Side-chain swaps in a nanobody against GABA type A receptor associated protein like 1

The starting design is a nanobody (VHH) that lays its CDR3 loop along a strand of its target, GABA type A receptor associated protein like 1. Every structure and binding outcome here is predicted, and nothing has been measured.

Target sequence: MKFVYKEEHPFEKCRSEGEKIWKNYPDRVPVIVEKVPKAQIGDLDKKYLVPSNLTVGQFYFRIRKRIYLRAEDALFFFVNVIPPPTSATMGQLYQERHEEDFFLYIAYSDESVYGSM

Starting nanobody: QVQLQESGGGLVQPGGSLRLSCAASGFTFSDFDMSWVRQAPGEGREWVSTIDWDGGSTYYADSVEGRFTIARDNVKNTLYLLMDSLKSDDTAVYYCARFAVIDEIGAEPYWGQGTQVTVSS

This is the structural model for those sequences.
């Protein structure tokens, strides 16, 4: 998956930032959240620190609120084109799927299948 | 100066209840999401609960969901944690914190001094 954050930031700078986060916030994980290109949904291209014991479902709910989705609006997450399980913690997801630069990358869309644009 | 002062901790038997309070000053309290974080002896910090700035949404760690209730009073600039059905595993110092369940990287959290909660038979 392509992320604007990766294209605009050198790997070594991301890795250095990730190492600083581990030292200062051991109870949190760094996450990059970006909209799938051409998705018909609010834009939110920011990097976040989230509690490692926050569930994916709780993160989903918070993102819905942050981009002002109505109850009827769809929201889907993808990690490497695969939806993450909602019952996992963000720490578990990070452990399993973070990239070599120490960030976890999550794409979001209004459509249930990545690339159905 | 941002100031957060926790109170209401103490010694309680298993199954008991406590209400923690956090008095906030030095910032516009109603503009910020607020959190409770705890630290047991010899353990790392554990996020407990967050309430959005307007009180419209609340979030709980799985370990406390159904037993703890977070609340805020934006008139009195006070954050609360009502703890019911306390267990020995809830023994920790509880910190009031100004930071959200989702914070931008680079935002500095502000912490209170903490209040001790001890659950012991």
């Amino acid at each position: 998956m392509k992320f604007v954050y990766k294209e605009e930031h050198p790997f070594e700078k991301c890795r250095s930032e990730g190492e600083k986060i581990w030292k200062n916030y051991p109870d949190r994980v760094p996450v990059i959240v970006e909209k799938v290109p051409k998705a018909q949904i609010g834009d939110l291209d920011k990097k976040y620190l989230v509690p490692s014991n926050l569930t994916v479902g709780q993160f989903y709910f918070r993102i819905r609120k942050r981009i002002y989705l109505r109850a009827e609006d769809a929201l889907f997450f993808f990690v490497n084109v695969i939806p993450p399980p909602t019952s996992a913690t963000m720490g578990q997801l990070y452990q399993e799927r973070h990239e070599e630069d120490f960030f976890l990358y999550i794409a979001y869309s209004d459509e249930s299948v990545y690339g159905s644009m | 100066q941002v100031q957060l002062q926790e109170s209401g901790g103490g010694l309680v038997q298993p199954g008991g209840s406590l209400r923690l309070s956090c008095a906030a000053s030095g910032f516009t309290f109603s503009d910020f999401d607020m959190s409770w974080v705890r630290q047991a002896p010899g353990e790392g910090r554990e996020w407990v609960s967050t309430i959005d700035w307007d009180g419209g949404s609340t979030y709980y760690a799985d370990s406390v969901e159904g037993r703890f209730t977070i609340a805020r009073d934006n008139v009195k600039n006070t954050l609360y944690l009502l703890m019911d059905s306390l267990k020995s595993d809830d023994t920790a110092v509880y910190y009031c914190a100004r930071f959200a369940v989702i914070d931008e990287i680079g935002a500095e959290p502000y912490w209170g001094q903490g209040t001790q909660v001890t659950v012991s038979s």

Numbering runs sequentially along each chain and follows no antibody scheme. In CDR3, D103 and I105 pair backbone to backbone with target L49 and K47. Binder V101 and I102 settle between that strand and the helix bearing target R62, while binder I105 lies among target I21, P30, L49 and F103. CDR2 meets the helix around target K65, and framework W47 rests on target P51, N53 and L54. Each mutant is made from, and compared with, the best design so far, called the reference.

1. Would S57R/P109A help or hurt the interaction with the target? Prediction: Hurt, badly. In the reference, S57 in CDR2 hydrogen-bonds to target K65, and P109 in CDR3 leans on target Y25. The mutant cannot be placed reliably. Arginine may repel the lysine, and alanine may cover less of the tyrosine ring, but the two effects cannot be separated.

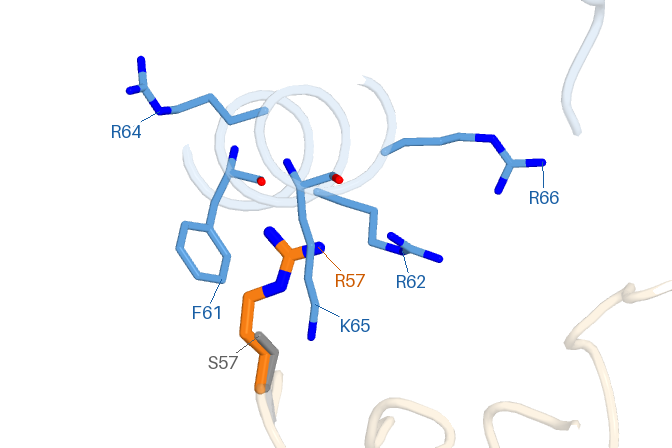
S57R overlaid on the reference pose near target F61, R62 and K65, with the old side chain gray, the new one orange and target residues blue. These views use one predicted model apiece and draw its polar contacts as dashes; the discussion ignores those that don't recur across predictions.

2. Does E104R leave the nanobody's affinity intact? Prediction: Yes, it is about the same. In CDR3, E104 forms salt bridges with target K46 and R66 and lies against Y48. Arginine only grazes target D45, K47 and Y48. The contacts do not explain why reversing the charge costs so little. The starting design remains the reference.

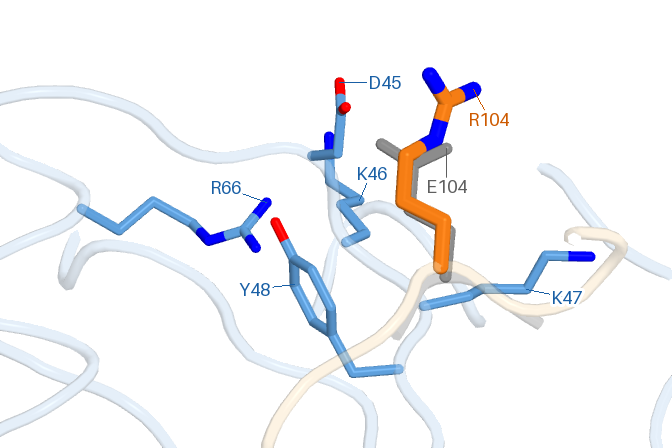
E104R with target D45, K46, Y48 and R66.

3. Does the D103F/E104I mutant bind less well than the reference? Prediction: Yes, less well. Binder D103 holds target L49 through its backbone, whereas E104 uses its charge to reach target K46 and R66. With both acids replaced by hydrophobic residues, no dependable pose emerges, and neither swap can be blamed individually.

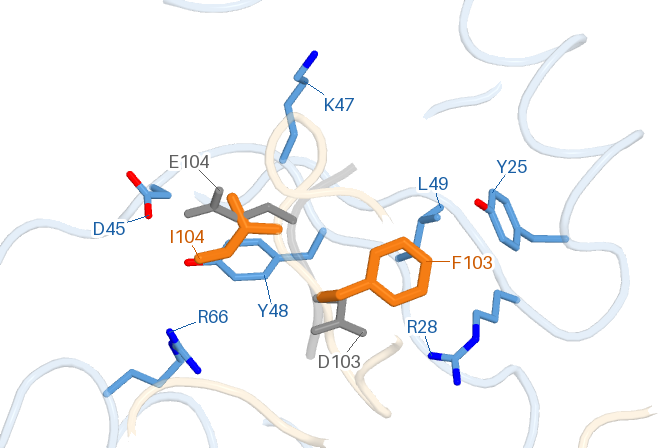
D103F/E104I with target Y25, Y48, L49 and R66.

4. Would I102L help or hurt the interaction? Prediction: Help. Isoleucine at this CDR3 position nestles among target Y48, V50, F59, R62 and I63. Leucine keeps most of these neighbors, trading target V50 for R66. It is just as hydrophobic but branches farther from the backbone, which may suit the pocket's shape better. I102L is carried forward.

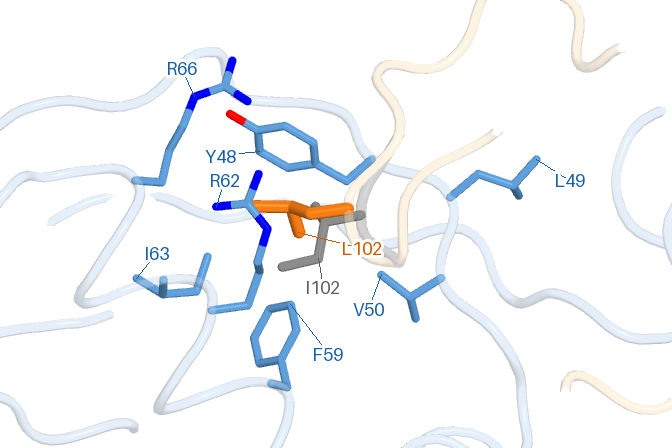
I102L among target Y48, V50, F59, I63 and R66.

5. Does D33W/L102Y/I105S leave affinity intact? Prediction: No, it drops sharply. The swaps remove a CDR1 salt bridge to target R62, put a larger ring where leucine meets target F59 and I63, and shrink the side chain lying on target I21 and L49. Any of these could be costly, and the mutant's placement is too uncertain to tell which.

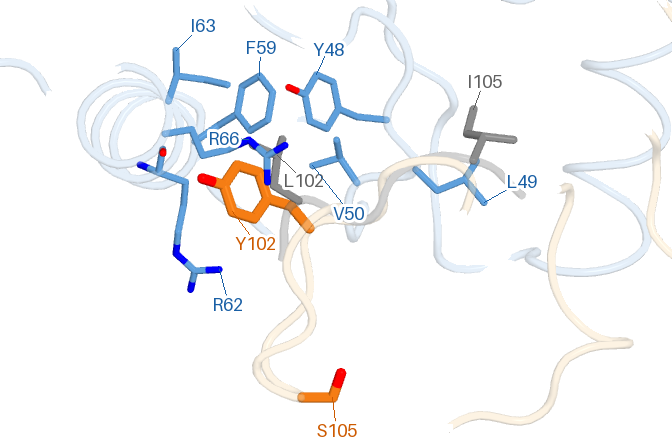
L102Y and I105S, shown with target Y48, L49, F59 and I63.

6. Does the I105Y mutant bind less well than the reference? Prediction: Yes, far less well. Binder I105 fits against target I21, P30, Y48 and L49 while its backbone pairs with K47. Tyrosine yields no trustworthy pose. A plausible reading is that this hydrophobic hollow takes a compact aliphatic group more readily than a long ring with a polar tip.

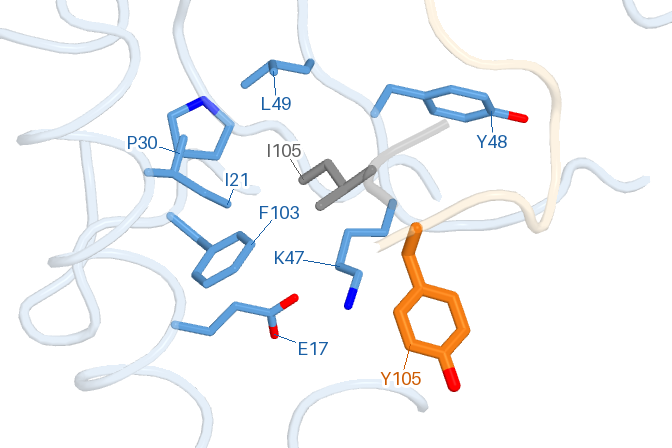
I105Y overlaid on the reference pose among target I21, P30, L49 and F103.

7. Would D103L/E104S help or hurt? Prediction: Hurt, by a wide margin. In this reference, D103 pairs with the backbone of target L49, and E104 touches target Y48 and the like-charged D45. The mutant has no convincing placement. Those contacts do not explain the loss, since leucine can make the same backbone bond and serine removes a possible repulsion.

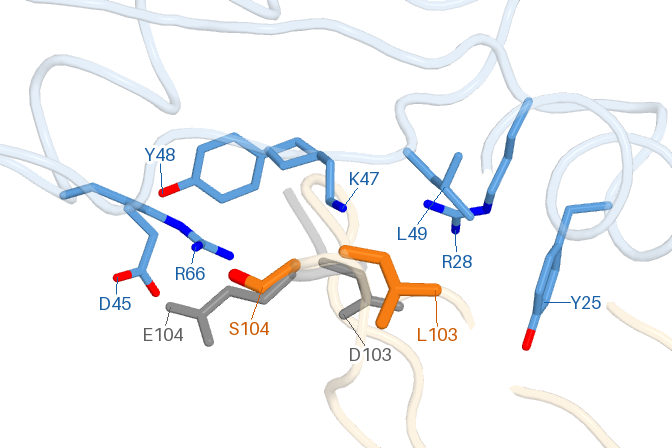
D103L/E104S with target Y25, D45, Y48 and L49.

8. Does S57T/V101L/D103L leave affinity intact? Prediction: It actually increases. In CDR2, T57 keeps the hydrogen bond to target K65 and adds contact with F61. In CDR3, L101 retains valine's packing against target P51, L54 and R62 and gains a backbone hydrogen bond to R28. Binder L103 now rests against target L49 as well as pairing with its backbone. Extra nonpolar contact may explain the gain, though no swap is isolated. All three enter the reference.

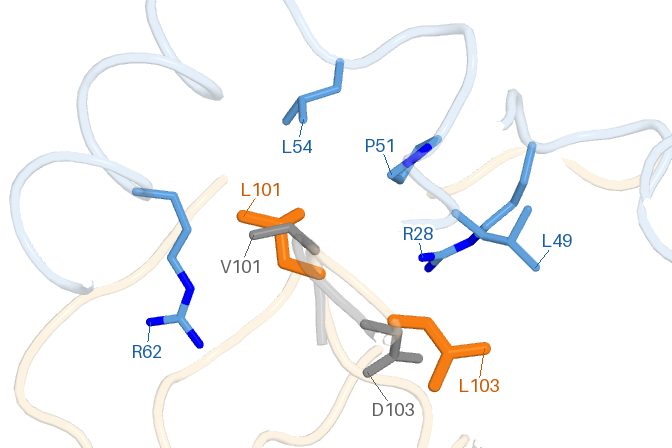
V101L and D103L with target R28, L49, P51 and L54.

9. Does the F99R/L101I/A107S mutant bind less well than the reference? Prediction: Yes, much less well. Binder F99 lies against target Y25 and R28; arginine keeps the former contact but brings a positive charge beside the latter. Binder I101 misses target P51, and S107 loses alanine's faint touch on target Y25. The nanobody also shifts, with D33 switching from target R62 to R28. Charge repulsion may contribute.

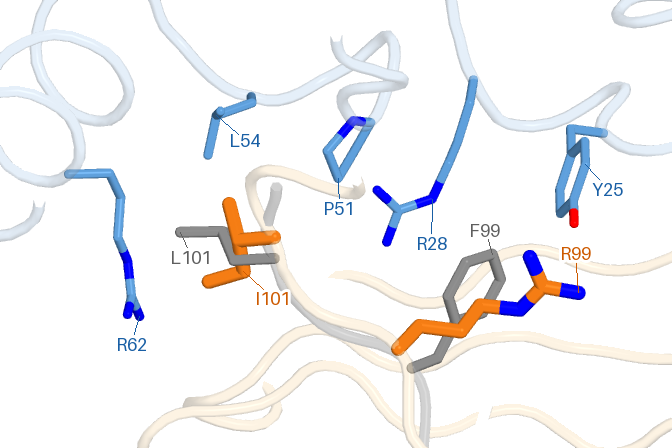
F99R and L101I with target Y25, R28, P51 and R62.

10. Would E104S alone help or hurt? Prediction: Hurt. Here E104 lies along target K46 and Y48 and forms a salt bridge with R66, while serine merely brushes target D45, K47 and Y48. Lost contact may be part of the reason, but it is an incomplete one, because arginine makes equally little contact in mutant 2 without a clear penalty.

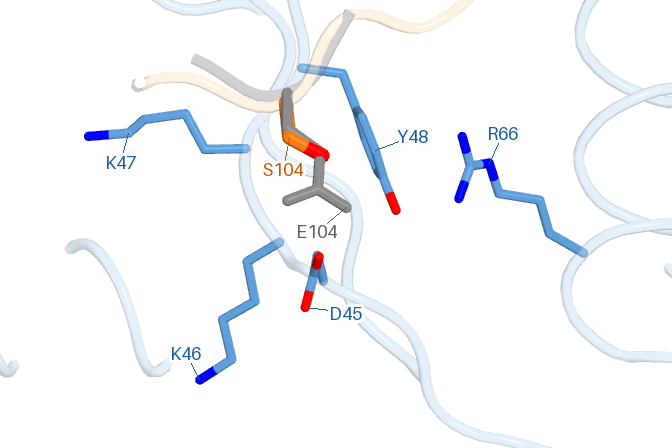
E104S with target K46, Y48 and R66.

11. Does A100D leave affinity intact? Prediction: No, it drops. This CDR3 position keeps its backbone hydrogen bond to target R28, and aspartate adds salt bridges to target R62 and R66. However, binder E104 loses its own bridge to R66, and binder F99 and L102 lose target Y25 and V50, respectively. The new charge pairs seem not to repay the disturbance along the loop.

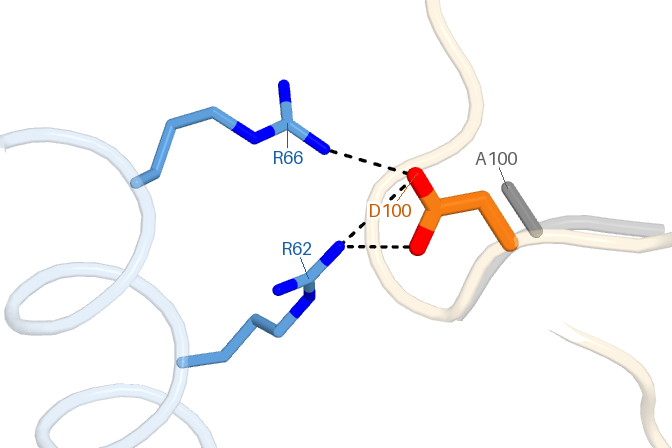
A100D with target R62 and R66.

12. Does the F99E mutant bind less well than the reference? Prediction: Yes, far less well. Phenylalanine offers a broad, flat face to target Y25 and R28. Glutamate could in principle pair with that arginine, yet no reliable pose results. This suggests that ring packing matters more here than an opposite charge.

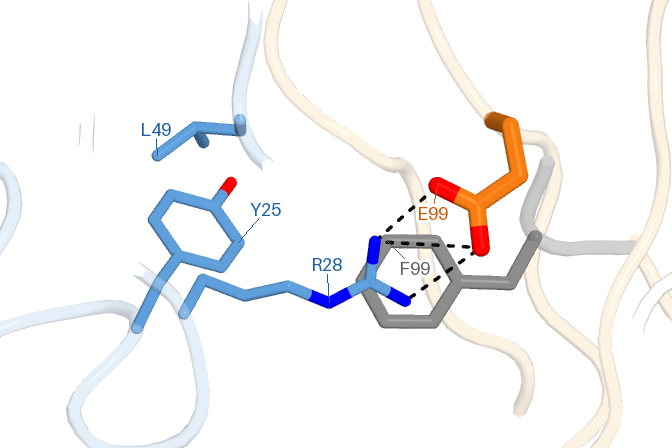
F99E with target Y25, R28 and L49.

13. Would S30N/T58P/E104S help or hurt? Prediction: Neither, really. Positions 30 in CDR1 and 58 in CDR2 make no lasting target contact before or after, and S104 again gives up the bridge to target R66. Binder W53 and D54 gain contacts with target K65, which may compensate, although binder D52 and R45 lose target R62 and D27. The reference is unchanged.

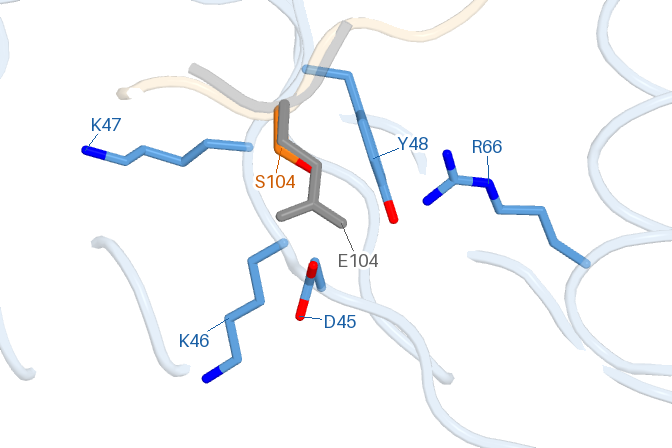
The E104S swap of this mutant with target D45, K46, Y48 and R66.

14. Does A100D/E104S leave affinity intact? Prediction: No, it falls. Binder D100 again bridges to target R62 and R66, while S104 scarcely reaches the target. Binder L102 gains target R66 but loses V50, and binder F99 loses target Y25. Since removing E104 does not rescue A100D, competition between the two acids is unlikely to be the whole problem.

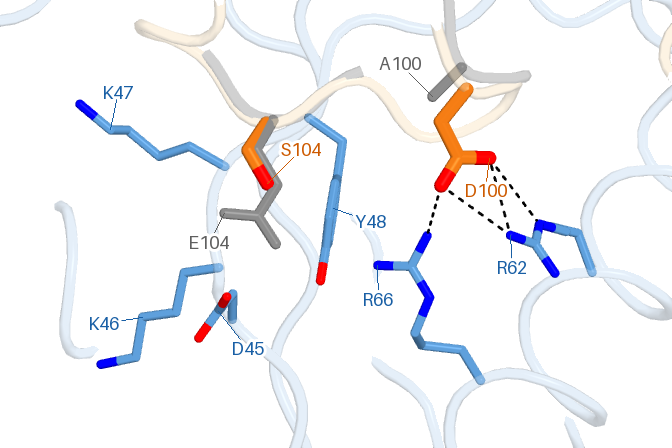
A100D/E104S with target K46, Y48, R62 and R66.

15. Does the G55S/F99E/E104S mutant bind less well than the reference? Prediction: Yes, by a large margin. G55 in CDR2 has no stable target contact to lose, but the other swaps remove the ring against target Y25 and R28 and the bridge to target R66. The new pose is unresolved. F99E and E104S each hurt alone, so this says little about G55S.

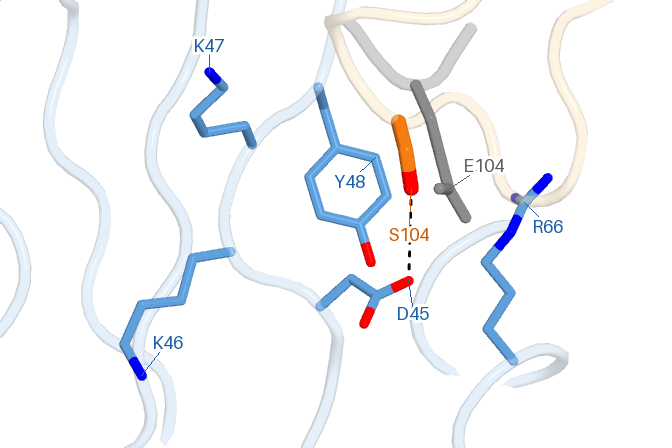
The E104S swap of this mutant with target K46, K47, Y48 and R66.

16. Would G55S/F99Y help or hurt? Prediction: Help. Binder S55 makes a hydrogen bond to target K65 that glycine lacks. Binder Y99 keeps a ring against target R28 and adds a hydrogen bond to it. It gives up target Y25, which binder L103 now touches, and binder D33 loses its bridge to target R62. Either new hydroxyl, or both, may account for the gain. Both swaps are carried forward.

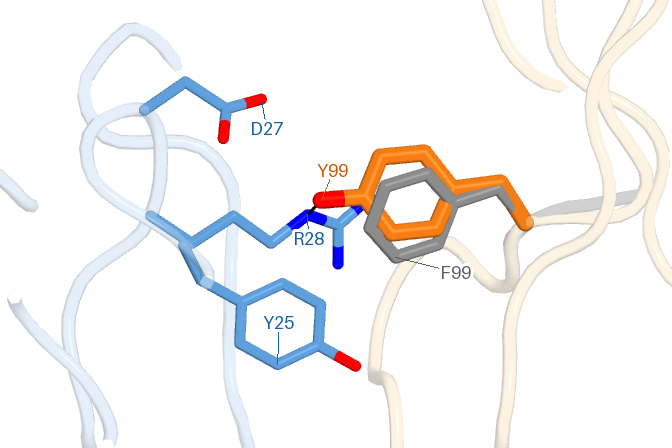
F99Y with target Y25, D27 and R28.

17. Does Y59T/L103K/A107F leave affinity intact? Prediction: No, it drops steeply. In the reference, Y59 in CDR2 covers target F61 and R62, L103 lies on target Y25 and L49, and A107 just skims target Y25. The mutant cannot be positioned with confidence. A lost ring, a charge on a nonpolar patch and added bulk are all possible causes.

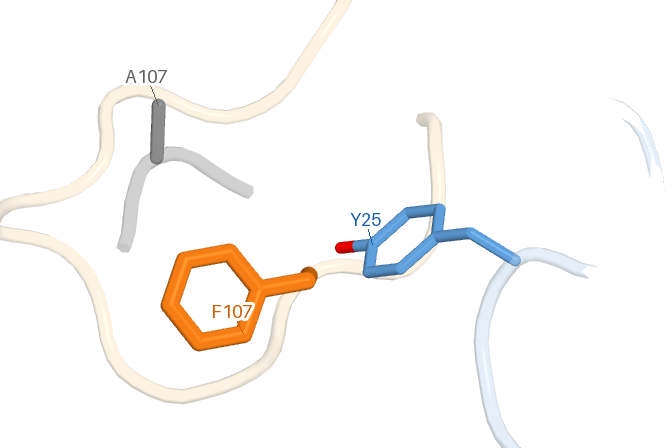
A107F overlaid on the reference pose beside target Y25.

18. Does the Y99H/L101N mutant bind less well than the reference? Prediction: Yes, far less well. Binder Y99 leans on and hydrogen-bonds to target R28, and L101 covers target P51, L54 and R62. No credible pose remains after the swaps. Histidine's smaller ring and asparagine's polar amide may both be poor substitutes for that packing.

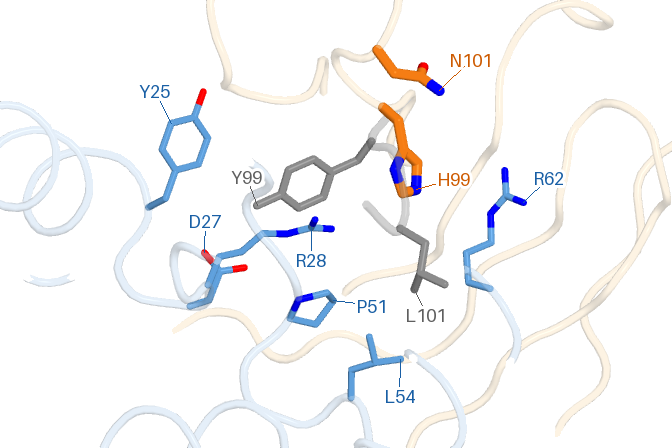
Y99H/L101N overlaid on the reference pose near target R28, P51, L54 and R62.

The best design overall is mutant 16, which carries G55S/S57T/F99Y/V101L/I102L/D103L. It is predicted to bind far better than the start, with moderate confidence in its modelled interface.

Final nanobody: QVQLQESGGGLVQPGGSLRLSCAASGFTFSDFDMSWVRQAPGEGREWVSTIDWDSGTTYYADSVEGRFTIARDNVKNTLYLLMDSLKSDDTAVYYCARYALLLEIGAEPYWGQGTQVTVSS

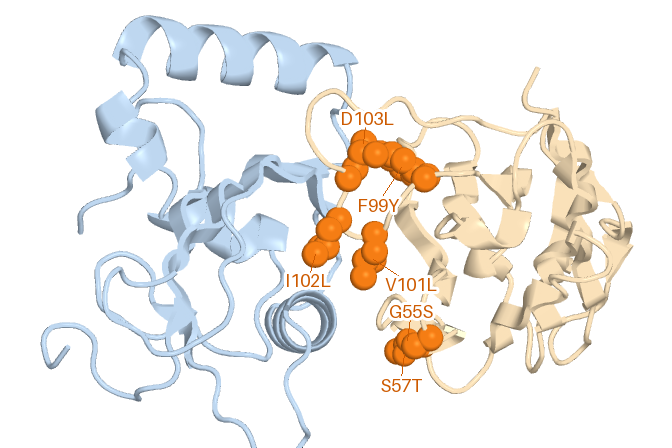
The final complex, with the target pale blue, the nanobody pale orange and the side chains that differ from the start as orange spheres.

What does this target want from a binder? The predictions favor a CDR3 that pairs its backbone with target K47 and L49 and surrounds that strand with aliphatic side chains. Single swaps support leucine over isoleucine at binder position 102 and isoleucine over tyrosine at 105. Leucines at 101 and 103 are favored as part of a group, and context matters, since D103L also appears in a much poorer mutant. Glutamate is the safer choice at 104, though its charge is not always needed.

Around that core, the predictions favor phenylalanine or tyrosine at binder position 99, against target R28, and small hydroxyl side chains at 55 and 57, facing target K65, although the CDR2 evidence comes only from combined swaps. Binder W47, Y59 and P109 supply ring packing in both the starting and final designs. The predictions argue against a charge at binder position 99, aspartate at 100 despite its salt bridges, and combinations that put polar residues in place of the loop's hydrophobic ones.